# Shaping a two-helix minibinder against a D-alanyl-D-alanine dipeptidase

The binder covers a largely hydrophobic, helical surface on D-alanyl-D-alanine dipeptidase from Alphaproteobacteria, bordered by loops that carry charged side chains. All structures and outcomes here are computed, not measured.

Target sequence: MPLIPIDEKQYNIDVALKYGTLDNFTQNIIYKNPKLYLLDEAAEALRRASTLAQAMGYKLLVWDGYRPLAAAQKLWDAVPDPRFISRPDETGPLGHARGVAVDLTLLDHNGKALNMGTDFDAFTELSYHKNTEISLDAQKNRFMLLGLMTASGWDFITSEWWHYQLPNLRSYPLLKDQDIDHLIMNGS

Starting binder, 67 residues: DDEESELSEEEFAKLEILYELILEQKRERRKKDKDDDDDDDEDDEDMDAKFDEILDFFLEILEKLRQ

Predicted complex (target, then binder):
Amino acid sequence: MPLIPIDEKQYNIDVALKYGTLDNFTQNIIYKNPKLYLLDEAAEALRRASTLAQAMGYKLLVWDGYRPLAAAQKLWDAVPDPRFISRPDETGPLGHARGVAVDLTLLDHNGKALNMGTDFDAFTELSYHKNTEISLDAQKNRFMLLGLMTASGWDFITSEWWHYQLPNLRSYPLLKDQDIDHLIMNGS
Amino acid sequence: DDEESELSEEEFAKLEILYELILEQKRERRKKDKDDDDDDDEDDEDMDAKFDEILDFFLEILEKLRQ
């Protein structure tokens, strides 16, 4: 099976899947049974990122990983803007539906989220990398995350400071694991 | 406004280490691209330009925070 479940203790990360709660831009629970999965190669890259983060006094907080295509469709229906939401067909990047993308932030050594200037759901130019209208502290913190993820083999995208994906995204197939998709979307 | 944010010496050292690691990652990707016969990967080419822009931006931030 290409998707593996990601355990918080094994990876030394925190997980708070936003689409399993009402705290997301759609204001709907998208994942009825929120569980973090990744393709094995992405899981290993996340482990490297977590190891580096810990060495620098941080902890990763993961907001999303594998996202079934059915969930991607719901997100697109709510905000059909390709700058922020992948088209839910084969023309879209769909890194989350390939199991090779994560949305995340950094916690400090006290478990407090660093100031990143905008929230996860902020689909605005203030969330773009290189934005200078946010505070210098937020610019620094976004760069701390960028450095940790880049050094661990992840690629960024311009429009979302929280989003990272493996290189050669489209070389990974869209995952249509009906059992895992059903579990995440509908429950056990 | 140079006084909006203060870095600890530790935070500054972390940022410098990360800058060097990003440079190494960029070099490794250039080596990998030269050795790879797959020449239709447009995402990798776009990412190289993005790396250059981010590295320039990082130097600007680092300079502001040194004050």

The binder's first helix lies across target M56, M144 and G147, and its second runs from target F156 past F143 to L136. Each round makes one or more swaps in the best design so far and is compared with that design.

## The second helix's tip and its neighbors

What does I61F do, where the binder's isoleucine only grazes target L136 and Q139? The design ranks better, and F61 is carried forward. The ring rests against target L136, Q139, K140 and F143, although binder K64 and L65 each give up a contact. The larger side chain probably fills space that isoleucine leaves open.

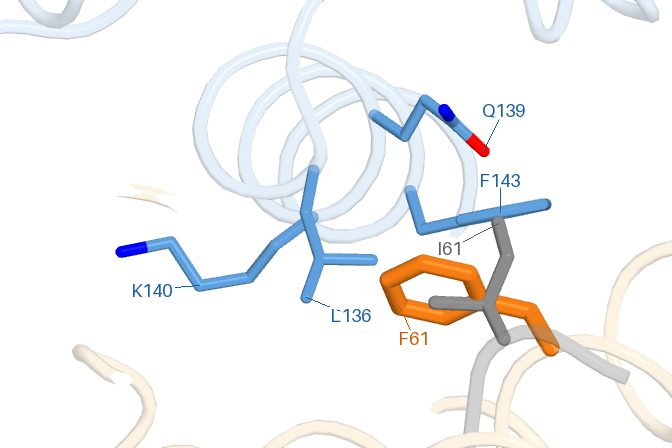
I61F beside target L136, Q139, K140 and F143, with the old side chain gray, the new one orange and target residues blue, as in the other close-ups. These views use one predicted model apiece and draw its polar contacts as dashes; some don't hold up in repeat predictions, and the text doesn't count them.

How do E3H, L15V and F61L fare together? Binder E3 brushes target D137, L15 lies on target F143 and M144, and F61 sits in the pocket just described. The combination ranks worse. H3 makes no steady contact, V15 keeps only target F143, and L61 only target Q139. Thinner packing is a likely cause, but no single swap can be blamed.

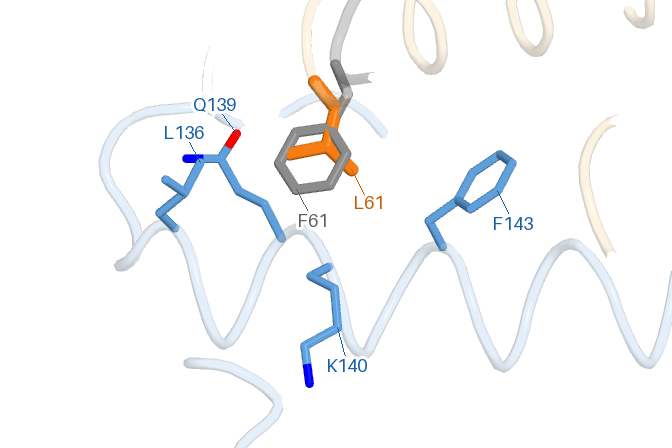
F61L with target L136, Q139, K140 and F143.

What about E11D, Q25M and F61S? Besides F61 in its pocket, these replace E11, which touches target M144 and forms a salt bridge with target K140, and Q25, which rests on target A151. The set is computed to be unfavorable. D11 preserves the glutamate's contacts and M25 adds target T150, while S61 hardly reaches target F143. Losing the ring is the main suspect, though it is not tested alone.

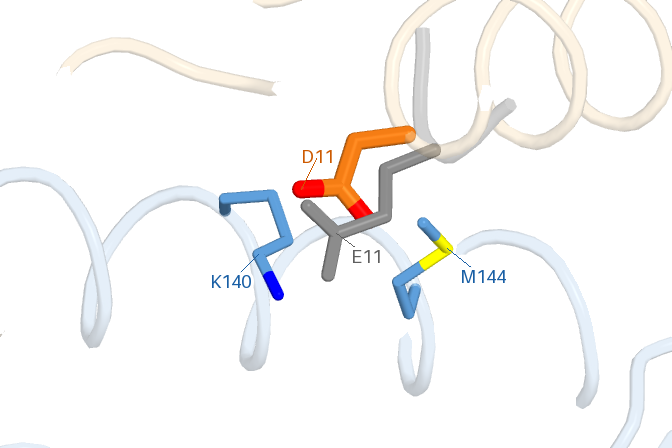
E11D with target K140 and M144.

## The first helix along target M144

What follows from E11W, L18F and I54P? Binder E11 pairs with target K140, L18 nestles among target L52, M56, M144, G147 and L148, and I54 leans on target F156. This design ranks far worse, and no reliable bound structure emerges. Proline tends to break helices, phenylalanine may crowd the leucine's site, and tryptophan cannot form the salt bridge. Any of these could contribute.

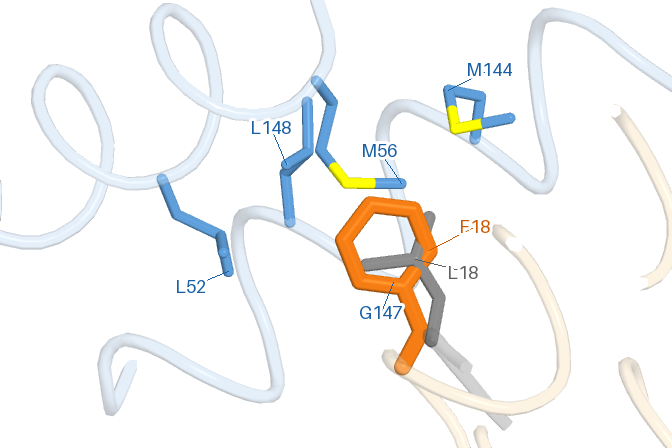
L18F with target L52, M56, M144, G147 and L148.

What does L18E do alone, at that same site between target M56 and G147? It is computed to be strongly unfavorable, again leaving the binder's placement uncertain. Glutamate would have to shed water and bury its charge among nonpolar groups, which probably explains the result.

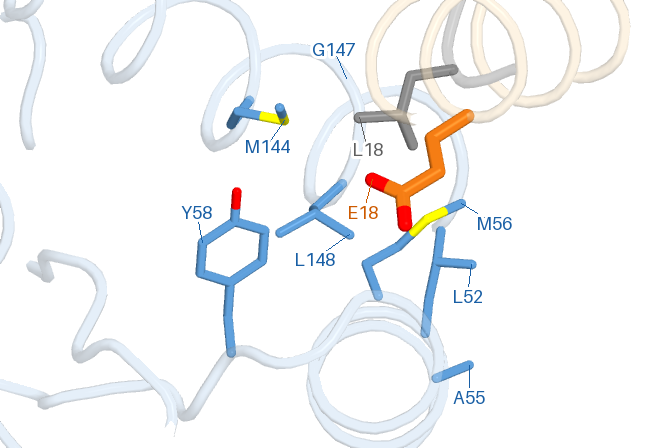
L18E, laid onto the earlier design's pose, with target L52, A55, M56, Y58, M144, G147 and L148.

How does the helix respond to E11M, L15W and L18Q? The old residues line up along target M144, with E11 also pairing with target K140, L15 touching target F143, and L18 in its hydrophobic hollow. The variant ranks far worse and has no dependable pose. A polar amide at position 18 may suffer much as glutamate does, but the other swaps cloud that reading.

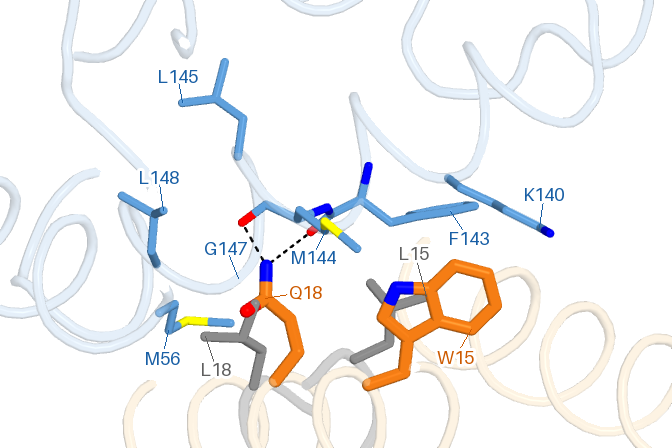
L18Q and L15W with target M56, K140, F143, M144, L145, G147 and L148.

What happens with L15I, where leucine spans target F143 and M144? The swap ranks worse. Isoleucine touches target M144 but no longer F143. The two side chains are the same size, so shape probably matters here: isoleucine branches closer to the backbone.

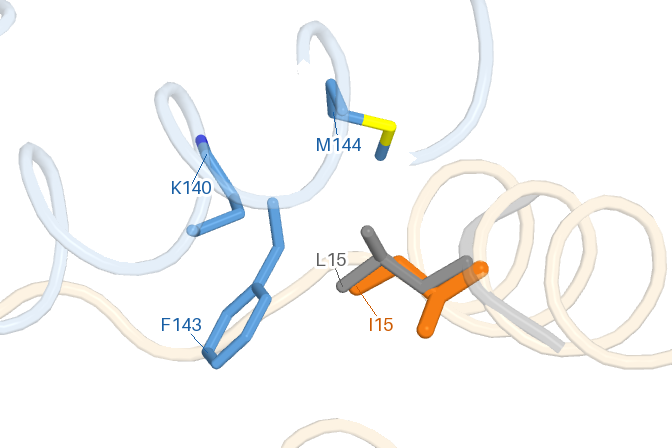
L15I with target K140, F143 and M144.

And what of L15M, a flexible, unbranched chain in place of the leucine on target F143 and M144? It is computed to be unfavorable. Methionine keeps both partners, and binder M47 gains a contact with target F156, so the contacts do not explain the drop.

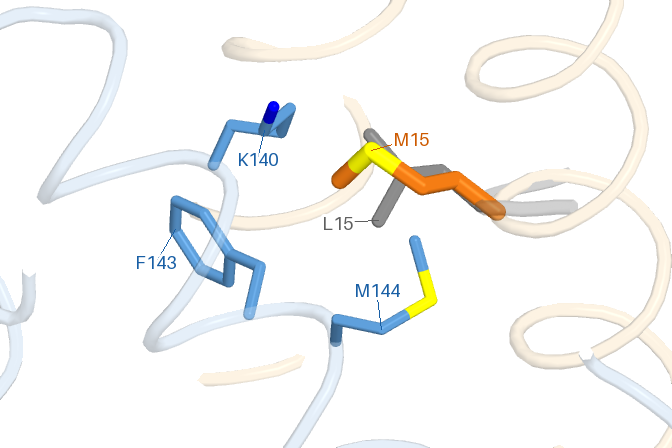
L15M with target K140, F143 and M144.

## Between the helices and along the rim

What do I22V, D46Y and I54V do together? Binder I22 sits on target G147 and T150, D46 has no steady partner, and I54 touches target F156. The design ranks better, and all three swaps are kept. V22 adds target A151, V54 adds target L146 and T150, and Y46 hydrogen-bonds to target D155. Binder K50 now forms a salt bridge with that aspartate as R29 loses its own, and binder F58 gains target L146. The smaller valines may let the helices settle closer, but the credit belongs to the group.

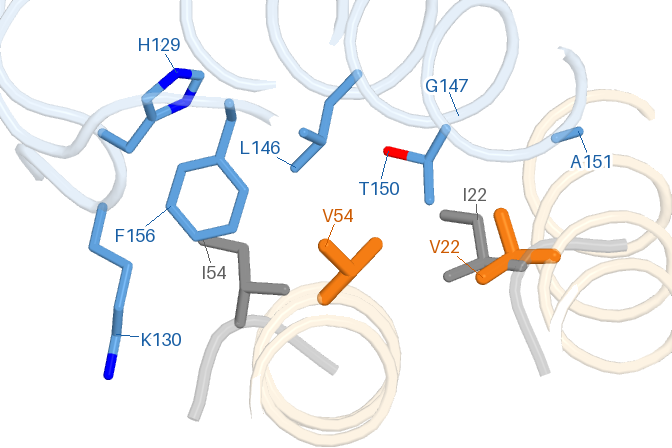
I22V and I54V with target H129, K130, L146, G147, T150, A151 and F156.

Where do E11Q, F51Y and F58L lead? Binder E11 pairs with target K140, F51 rests on target T150, and F58 covers target F143, L146 and G147. The ranking is about the same, and the swaps are not adopted. Q11 touches target K140 without a salt bridge, Y51 stays on target T150, and L58 keeps only target F143, while binder F57 picks up target L146. Unless the effects cancel, neither that salt bridge nor the ring at 58 seems essential.

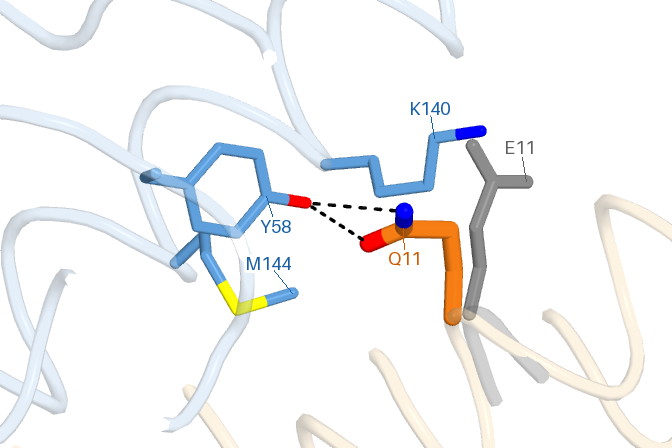
E11Q with target Y58, K140 and M144.

What does L15W do by itself, replacing the leucine on target F143 and M144? It ranks worse. Tryptophan keeps both and reaches target K140, but binder E11 loses its hold on that lysine and binder K14 comes off target M144. The bulky ring seems to displace its neighbors. With isoleucine and methionine also falling short, the site appears to prefer leucine's particular shape.

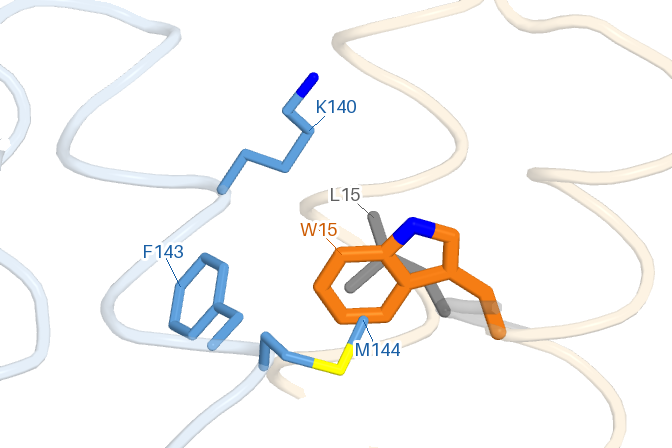
L15W with target K140, F143 and M144.

How do L7E, E11Q and K50Q play out? Binder L7 and E11 both touch target K140, while K50 pairs with target D155, rests on target F156 and hydrogen-bonds to its backbone. The trio is computed to be unfavorable. E7 has no steady contact, and Q11 shifts to target M144. Q50 keeps the backbone bond but has no salt bridge, and binder Y46 loses its bond to target D155. Since E11Q was tolerated in another combination, the other swaps are likelier causes.

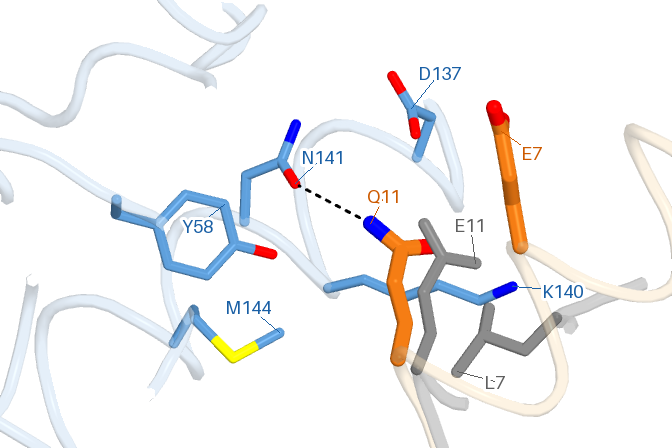
E11Q and L7E with target Y58, D137, K140, N141 and M144.

What is the effect of L23K, at a first-helix position with no steady target contact? The ranking hardly moves, and leucine stays. Lysine finds no partner either, probably because this position faces away from the target.

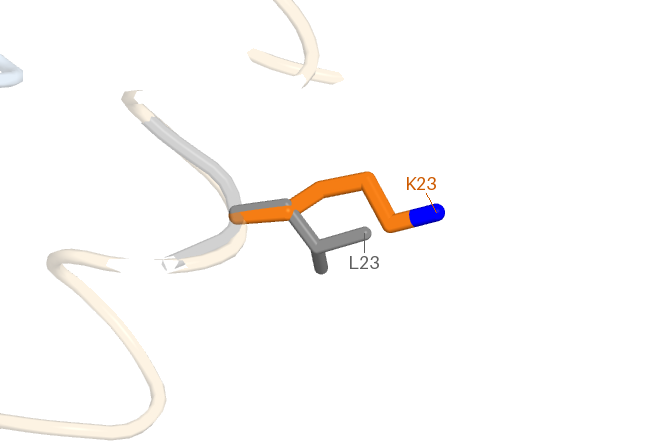
L23K, with no target residue near enough to draw.

## The middle of the second helix

What does F58L do alone, where the ring covers target F143, L146 and G147? It is computed to be about neutral and is not kept. Leucine holds on to target F143, and binder F57 again takes up target L146, perhaps making up for the smaller side chain.

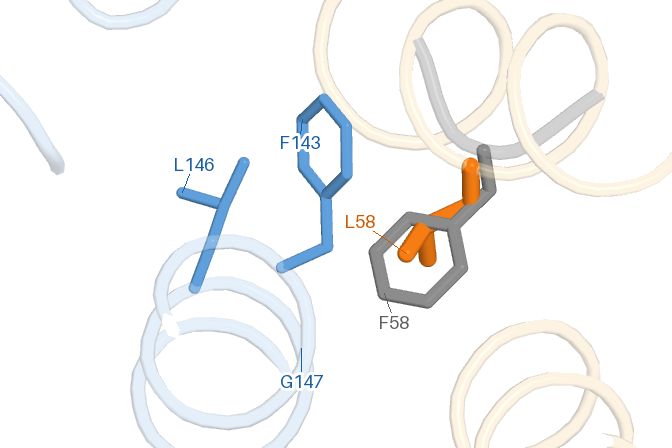
F58L with target F143, L146 and G147.

What comes of K50L, E53N and F58R? Binder K50 engages target D155 and F156, E53 touches target F156, and F58 lies on the nonpolar patch around target F143. The result ranks far worse. L50 touches only target T158, and binder Y46 loses target D155. N53 hydrogen-bonds to target K130, while R58 touches target F143 and bonds to the backbone of target H129. These new bonds probably cannot repay disrupting the aspartate's partners and putting a charge on a hydrophobic patch, though the effects are not separated.

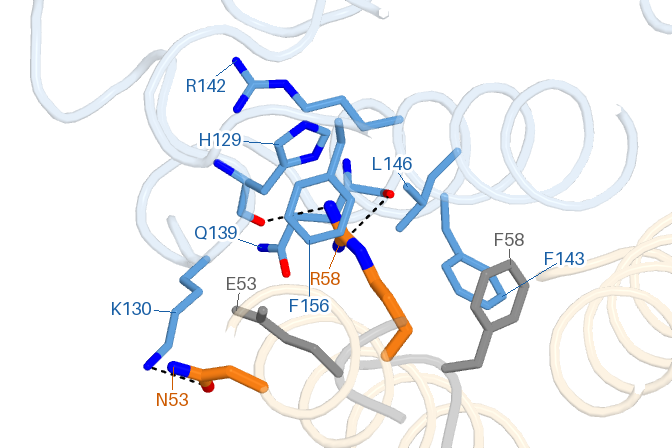
F58R and E53N with target H129, K130, Q139, R142, F143, L146 and F156.

How about L21F, D43N and V54F? Binder L21 touches target L52, D43 hydrogen-bonds to target N168, and V54 sits among target L146, T150 and F156. Together they are computed to be strongly unfavorable. F21 keeps its partner and N43 its bond, but F54 trades target F156 for F143. Binder E53 also loses target F156, and binder F58 loses target L146 and G147. This suggests that a ring at 54 wedges its neighbors away, although it is not tested alone.

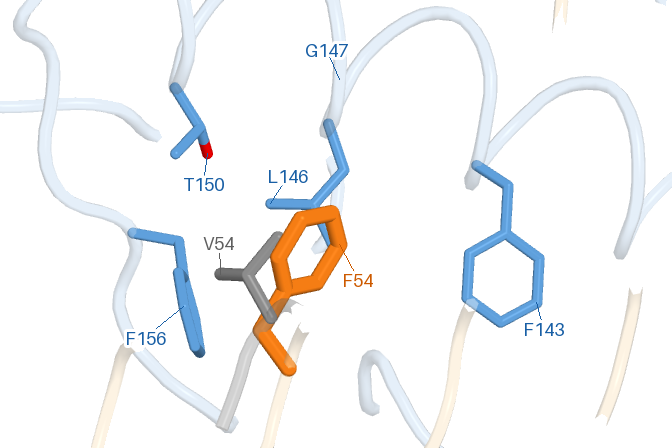
V54F with target F143, L146, G147, T150 and F156.

## The N-terminal loop

What do E3R, E4Q and S5G change, where the old residues only skim target L136? The design ranks about the same, and the swaps are not retained. None of the new residues makes a steady contact, so this loop probably contributes little.

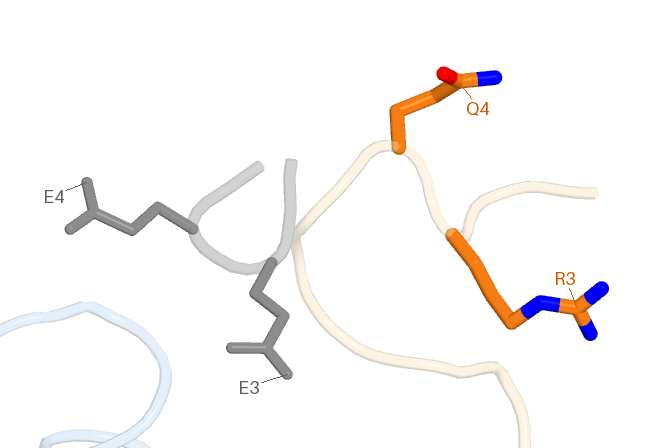
E3R and E4Q, with the old binder laid onto the new pose and no target residue near enough to draw.

## The whole interface

The best design overall carries I22V, D46Y, I54V and I61F. It ranks far better than the start, and its interface is predicted with confidence.

Final sequence: DDEESELSEEEFAKLEILYELVLEQKRERRKKDKDDDDDDDEDDEYMDAKFDEVLDFFLEFLEKLRQ

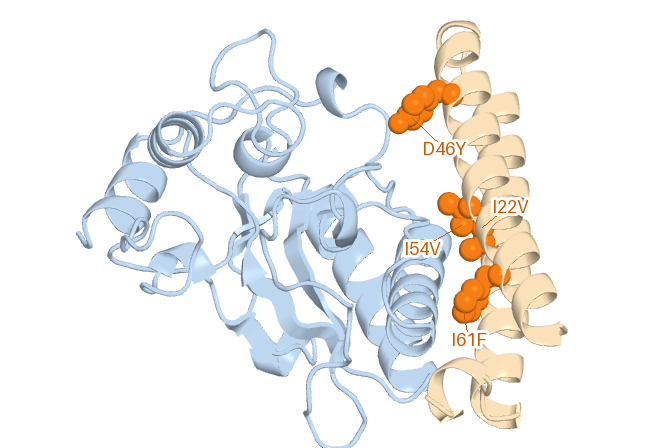
The final complex, with the target pale blue, the binder pale orange and the side chains that differ from the start as orange spheres.

The predictions favor closely fitted hydrophobic side chains at the center. On the binder, that means leucine at 15 over target F143 and M144, leucine at 18 between target M56 and G147, and phenylalanine at 61 against target L136, Q139, K140 and F143. Valines at 22 and 54, near target T150, are favored as a set with tyrosine at 46, which joins binder K50 in engaging target D155. Position 58 accepts phenylalanine or leucine, and position 23 and the N-terminal positions 3 to 5 appear tolerant.

The clearest things to avoid are a negative charge at 18 and isoleucine, methionine or tryptophan at 15. Combined swaps also caution against shrinking 61, placing proline or a large ring at 54, putting arginine at 58, and giving up the lysine at 50.